# Tuning a minibinder against a TfoX N-terminal domain-containing protein

The target is a TfoX N-terminal domain-containing protein from Pseudomonadota.

Target sequence: MPYDEKLAARIRALLSDVKDVSERKMMGGVCFMVQDRMCCSASGKGGMLVRVGPDAQRLASSEPHVTPMQMGARTMKDFVRVTAEGYRTDAALKKWIKRGLDFVAAMPSKPPARKRASAKAAPKRVPMAR

Starting binder sequence: HITKKKALKVFDRLMKSPEFQKAAYEENLKKFEKLKKRLENGEISPEEFINELFELAFQVFIDAFGSFDNFEDEFEGLMN

All structures and outcomes here are computed predictions, not measurements.

## 1. Tyr25Thr and Glu72Trp

Q: What is the expected affinity change when the binder carries Tyr25Thr and Glu72Trp?

A: A large decrease. The binder's loop residue Tyr25 hydrogen-bonds to target Arg37 and rests on Lys110 and Pro111, while binder Glu72 skims the target's Met71–Arg74 stretch. The candidate has no reliable pose, so contacts cannot assign blame.

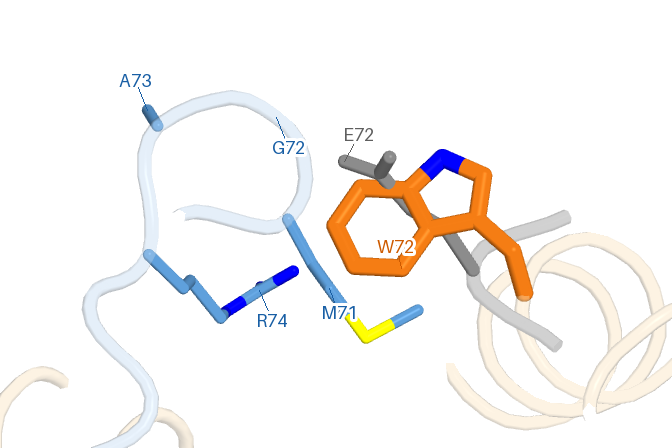
Glu72Trp laid onto the incumbent's pose, with the old side chain gray, the new one orange and target Met71 through Arg74 blue. Dashes in these pictures mark polar contacts in a single prediction; only those that persist from model to model count as bonds in the text.

## 2. Phe54Trp and Phe68Val

Q: Can Phe54Trp with Phe68Val be regarded as beneficial for engaging the target?

A: No, the pair is predicted to be highly detrimental. Binder Phe54, in helix 4, lies against target Met71, Arg74 and Met76, and binder Phe68 against target Val126. Tryptophan may crowd one site and valine underfill the other, but no dependable complex emerges to check this.

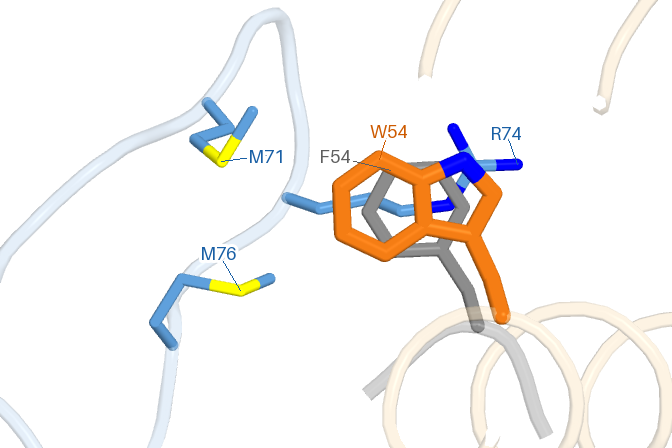
Phe54Trp with target Met71, Arg74 and Met76.

## 3. Phe71Tyr

Q: If the Phe71Tyr candidate were made, would it lose grip on the target?

A: Yes, its predicted grip loosens sharply. Binder Phe71, in helix 5, contacts target Met71 and Met128. An added hydroxyl may be costly beside these nonpolar side chains, though the candidate's placement is uncertain.

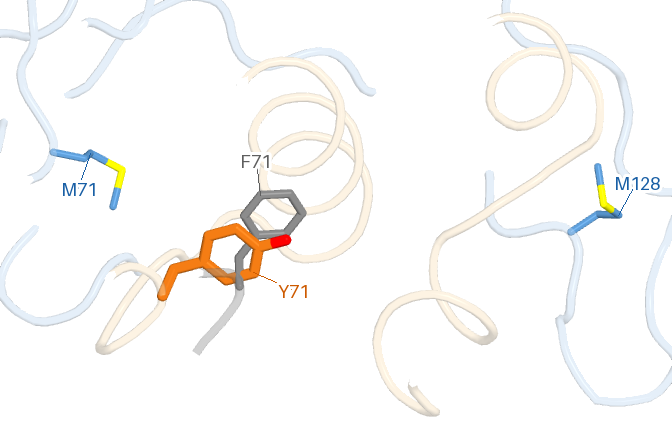
Phe71Tyr with target Met71 and Met128.

## 4. Ile50Val and Asp63Gly

Q: Would you expect Ile50Val with Asp63Gly to destabilise the complex?

A: Yes, the modelled complex is destabilised. Binder Asp63 forms salt bridges with target Arg37 and Arg51 and hydrogen-bonds to the Met38 backbone. Glycine trades these for a backbone hydrogen bond to target Arg24 in a shifted pose. Binder position 50 only grazes target Arg74 either way, so lost charge pairing is the likelier cause, though it is not isolated.

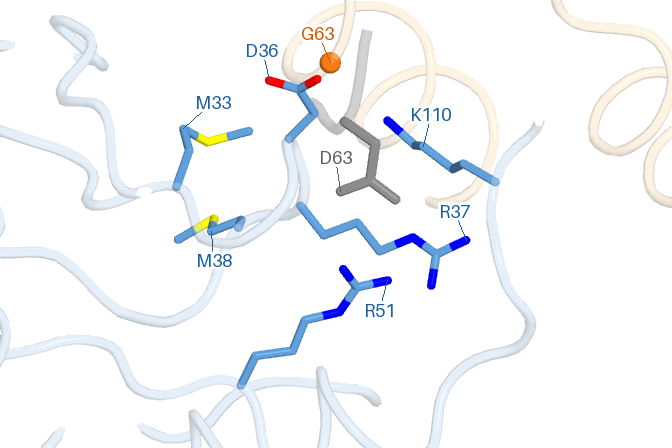
Asp63Gly with target residues including Arg37, Met38 and Arg51.

## 5. Tyr25Thr

Q: Would you keep Tyr25Thr alone or drop it?

A: Either way; predicted binding hardly shifts, and the incumbent stays. Threonine gives up the contacts with target Arg37, Lys110 and Pro111, and the binder docks differently. This tolerance suggests that the first candidate suffers from Glu72Trp or from the combination.

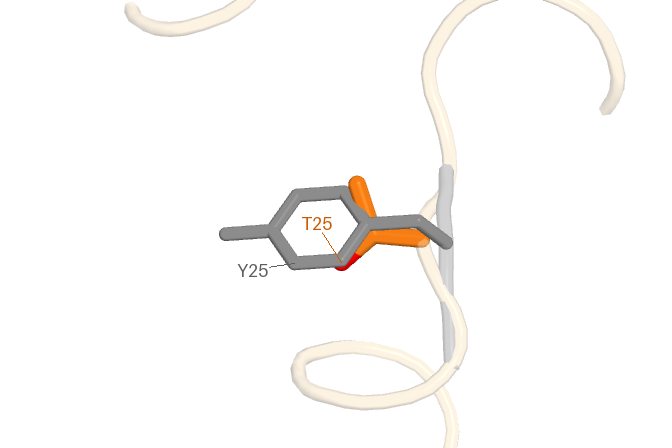
Tyr25Thr with the old binder laid onto the new pose and no target residue near enough to draw.

## 6. Phe58Tyr and Glu74Phe

Q: How would you characterise the impact of Phe58Tyr with Glu74Phe on the bound state?

A: It is predicted to be strongly destabilised. Binder Phe58 nestles among target Met69, Met71, Met76 and Phe79, a greasy patch that may resist a hydroxyl. Replacing binder Glu74 also removes the charge paired with target Arg125. No trustworthy pose separates these explanations.

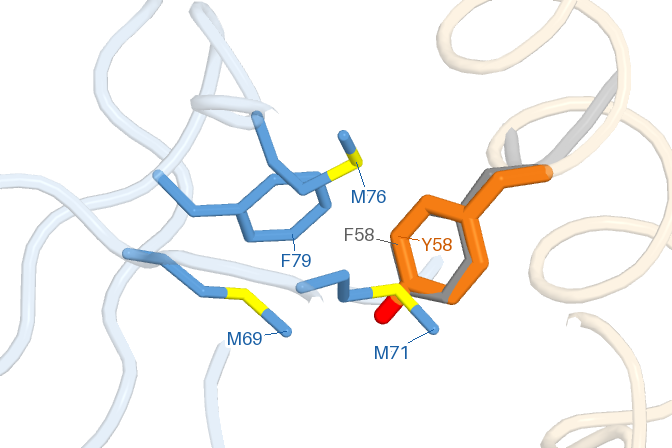
Phe58Tyr laid onto the incumbent's pose, with target Met69, Met71, Met76 and Phe79.

## 7. Phe58Val and Phe68Gln

Q: What affinity change is expected from Phe58Val with Phe68Gln?

A: A steep decrease. Valine is probably too short to fill the target's methionine-rich patch, and polar glutamine may be a poor partner for target Val126. With the binding geometry unresolved, both ideas remain inferences.

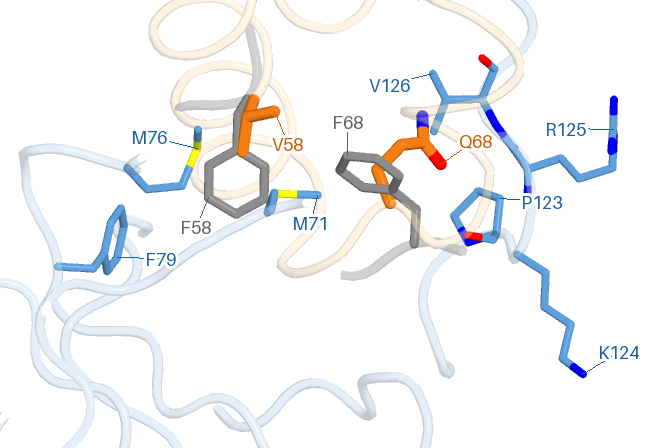
Phe58Val and Phe68Gln laid onto the incumbent's pose, with target residues including Met71, Met76, Phe79 and Val126.

## 8. Ser67Asp

Q: Does Ser67Asp benefit engagement of the target?

A: No, it is predicted to be inconsequential. Binder Ser67 hydrogen-bonds to the backbone of target Lys25 and leans on Met26, whereas aspartate merely brushes Met26. Contacts with target Pro123 and Ala129 also disappear, apparently at little cost.

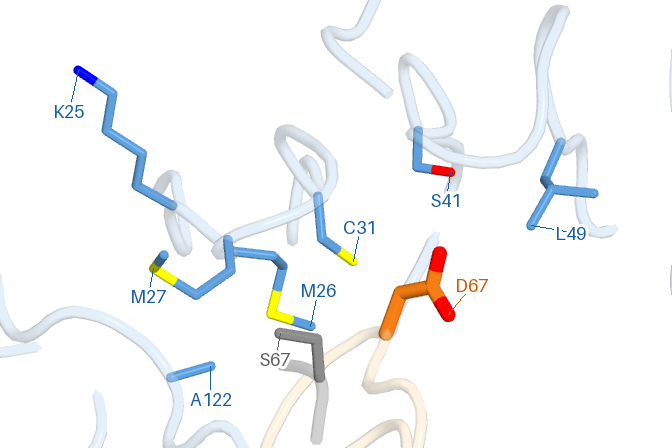
Ser67Asp with target residues including Lys25, Met26 and Met27.

## 9. Phe54Gln

Q: Would a Phe54Gln candidate lose grip on the target?

A: Yes, its grip is expected to loosen. It cannot be placed with confidence, but this single change suggests that a flexible amide cannot replace the flat ring against target Met71, Arg74 and Met76.

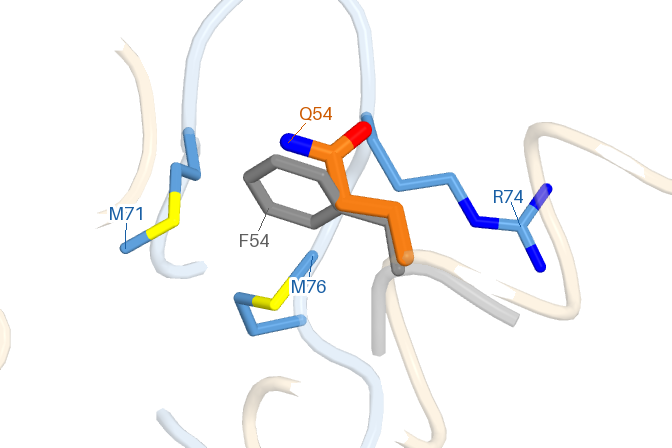
Phe54Gln with target Met71, Arg74 and Met76.

## 10. Gln59Asn

Q: Would you expect Gln59Asn to destabilise the complex?

A: No, the modelled complex is greatly stabilised, and this candidate becomes the incumbent. Both amides hydrogen-bond from helix 4 to target Asp78, and binder Glu19 loses its contact with target Pro127. Shorter asparagine may hold the bond with less flexibility to surrender, but the contacts do not explain so large a gain.

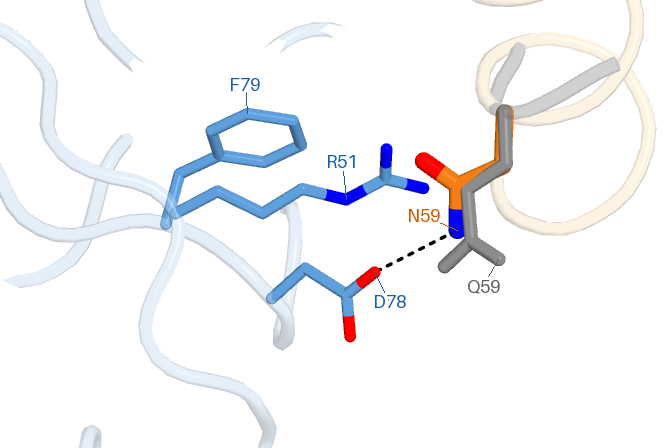
Gln59Asn with target Arg51, Asp78 and Phe79.

## 11. Arg13Trp and Ala23Glu

Q: Would you keep or drop Arg13Trp with Ala23Glu?

A: Drop it; predicted binding suffers. Binder Glu23 gains a salt bridge to target Arg116, while binder Trp13 finds no lasting partner. The pose shifts, pulling binder Phe61 and Phe71 off target Met128 and breaking binder Asp69's hydrogen bond to target Met27. These losses may outweigh the new bridge.

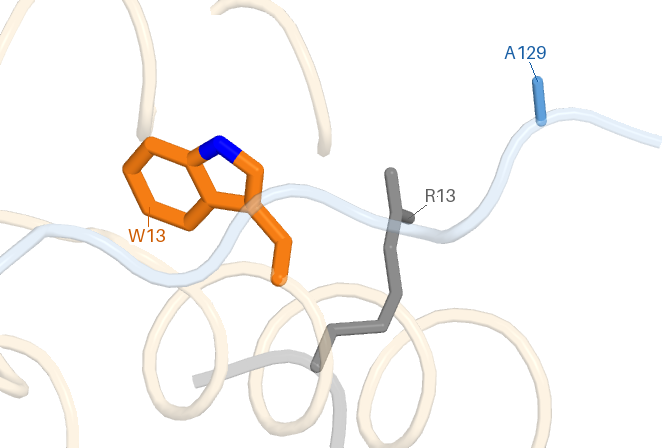
Arg13Trp with target Ala129.

## 12. Glu27Leu

Q: How does Glu27Leu affect the bound state?

A: The computed bound state is about as stable as before. Binder Glu27, in helix 3, rests on target Pro108, which leucine only skims. Binder Phe75 gains contact with target Met128, perhaps compensating.

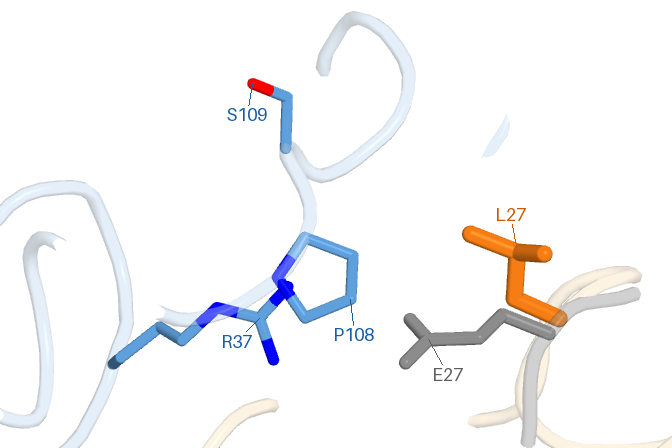
Glu27Leu with target Arg37, Pro108 and Ser109.

## 13. Asn59Gln and Glu74Phe

Q: What is the expected affinity change for Asn59Gln with Glu74Phe?

A: A large decrease. In a shifted pose, the restored glutamine lacks the hydrogen bond to target Asp78. Binder Glu74 lies along target Val126 to Met128 and bonds to the Met128 backbone, whereas phenylalanine makes no stable contact. Undoing Gln59Asn probably contributes, but both changes may matter.

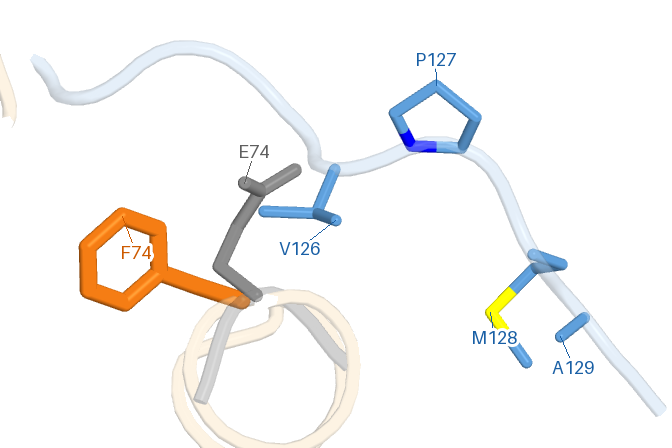
Glu74Phe with target Val126 through Ala129.

## 14. Asn70Glu

Q: Can Asn70Glu be regarded as beneficial for engagement?

A: No, it makes little predicted difference. The binder's loop residue Asn70 scarcely reaches target Arg125, and glutamate makes no persistent contact. A nearby opposite charge does not guarantee a salt bridge.

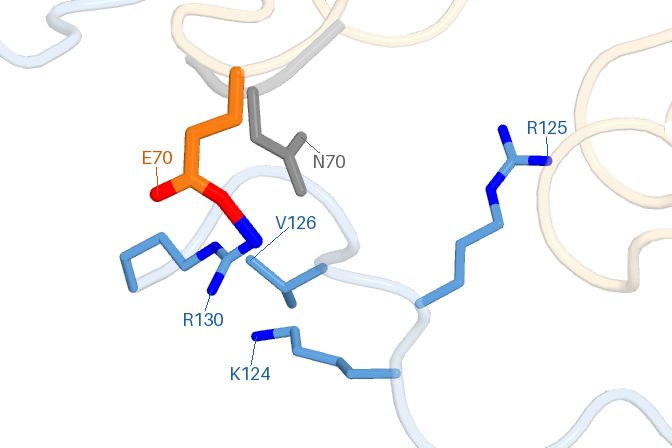
Asn70Glu with target Lys124, Arg125, Val126 and Arg130.

## 15. Ala23Leu and Asn51Glu

Q: Would the binder lose grip with Ala23Leu and Asn51Glu?

A: Yes, its modelled grip loosens greatly. Binder position 51 swaps a hydrogen bond to target Arg74 for a salt bridge, and binder Glu72 joins the same arginine. Binder Leu23 has no steady partner, and binder Asp69 loses its bond to target Met27. Clustered acids might repel one another, but the contacts leave the size of the loss unexplained.

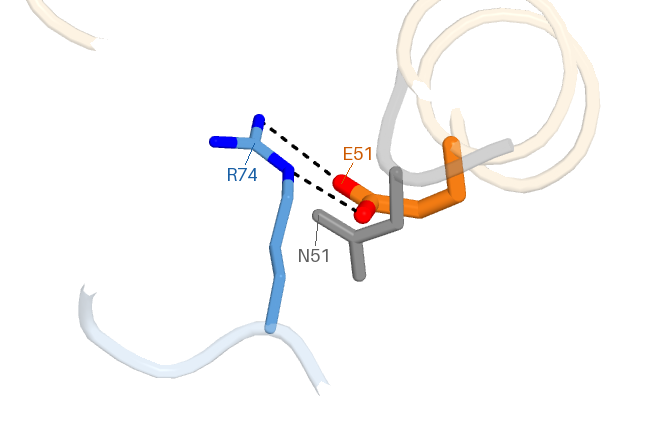
Asn51Glu with target Arg74.

## 16. Phe65Pro

Q: Would you expect Phe65Pro to destabilise the complex?

A: No, it is predicted to stabilise it, and the change is carried forward. The binder loop gives up the ring's contact with target Val126, and proline only brushes target Arg24. As the pose shifts, the backbone of binder Ala64 hydrogen-bonds to that arginine. Proline may restrain the loop in a shape suited to this bond.

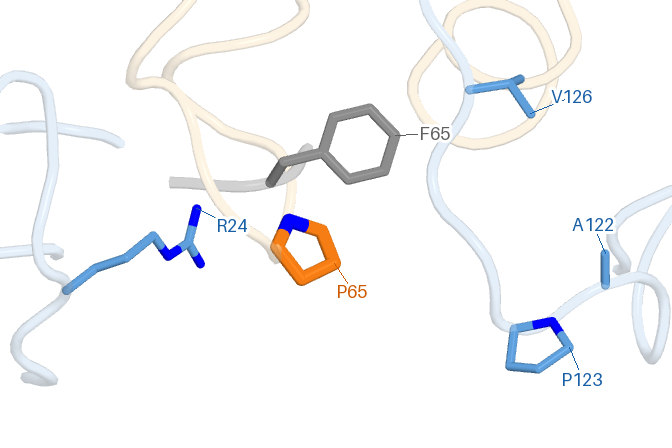
Phe65Pro with target Arg24, Ala122, Pro123 and Val126.

## 17. Lys22Gln and Phe54Ile

Q: Would you keep or drop Lys22Gln with Phe54Ile?

A: Drop it; computed binding weakens. Isoleucine still meets target Arg74 but loses Met71 and Met76. Binder Lys22 is peripheral to begin with, so the missing ring is the more plausible cause.

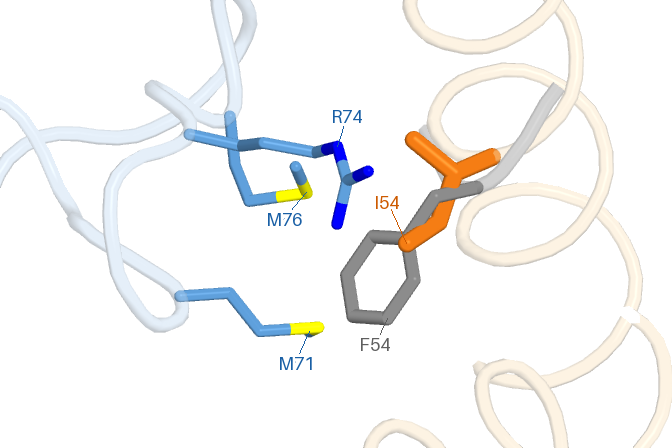
Phe54Ile with target Met71, Arg74 and Met76.

## 18. Phe54Asn

Q: How would you characterise the impact of Phe54Asn on the bound state?

A: The predicted bound state is destabilised. Asparagine also retains target Arg74 while losing both methionines. Polar and aliphatic replacements show the same pattern, suggesting that the ring's reach and shape matter.

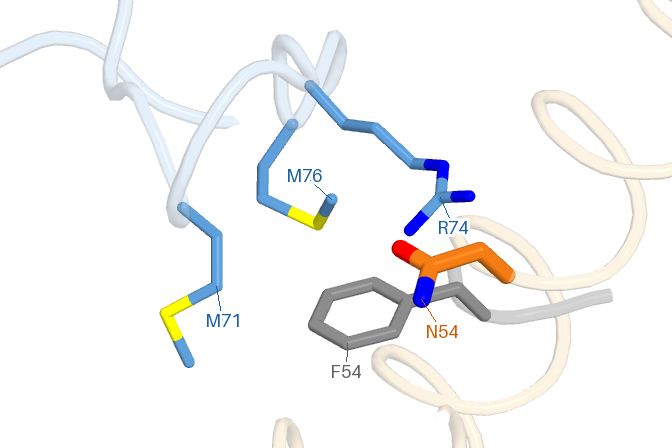
Phe54Asn with target Met71, Arg74 and Met76.

## 19. Glu55Asn and Ser67Asp

Q: What affinity change is expected from Glu55Asn with Ser67Asp?

A: An increase, and both changes are kept. Binder Asn55 preserves the contact with target Met76 and the hydrogen bond to the Lys77 backbone, and adds one to the Thr75 backbone. Binder Glu52 now forms a salt bridge with target Lys77. Binder Asp67 has no regular partner and is neutral alone in an earlier background, which points toward Asn55 without isolating it.

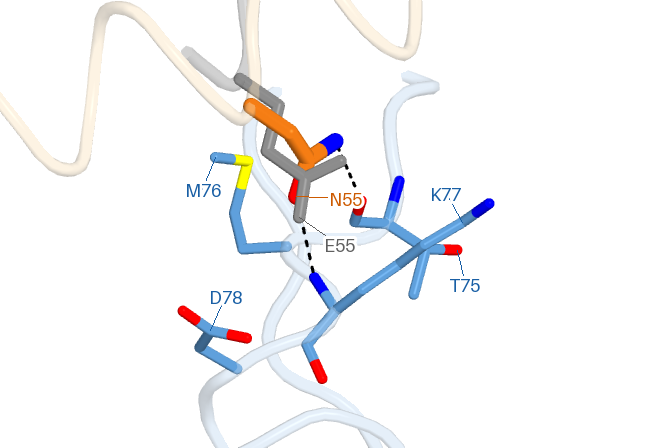
Glu55Asn with target Thr75 through Asp78.

## The resulting design

The best design carries Glu55Asn, Gln59Asn, Phe65Pro and Ser67Asp, and is predicted to bind far better than the start, with a confidently modelled interface.

Final sequence: HITKKKALKVFDRLMKSPEFQKAAYEENLKKFEKLKKRLENGEISPEEFINELFNLAFNVFIDAPGDFDNFEDEFEGLMN

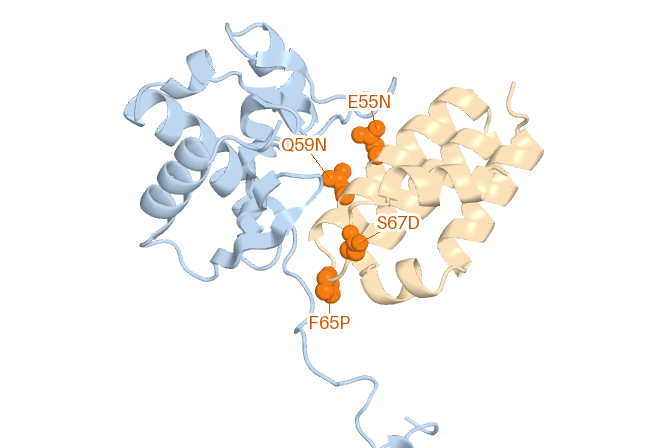
The final complex, with the target pale blue, the binder pale orange and the changed side chains as orange spheres.

## What this target wants from a binder

The predictions favor an interface carried by the binder's helix 4. Its Phe54 and Phe58 cover the target's patch of Met69, Met71, Met76 and Phe79, and binder Ile62 extends the nonpolar contact to target Met26 and Met38.

Around this core they favor short polar side chains: binder Asn51 for target Arg74, Asn55 for the target's Thr75 and Lys77 backbone, Asn59 for target Arg51 and Asp78, and acidic Asp63 for target Arg51 and the Met38 backbone. Proline suits binder position 65, while positions 25, 27, 67 and 70 tolerate the single changes tried.

The predictions argue against replacing binder Phe54 or adding a hydroxyl to Phe71 and, from paired changes only, against disturbing Asn51, Phe58 or Asp63, or putting bulky aromatics at 72 or 74. An added salt bridge is no assurance of better predicted binding, especially when established contacts are lost.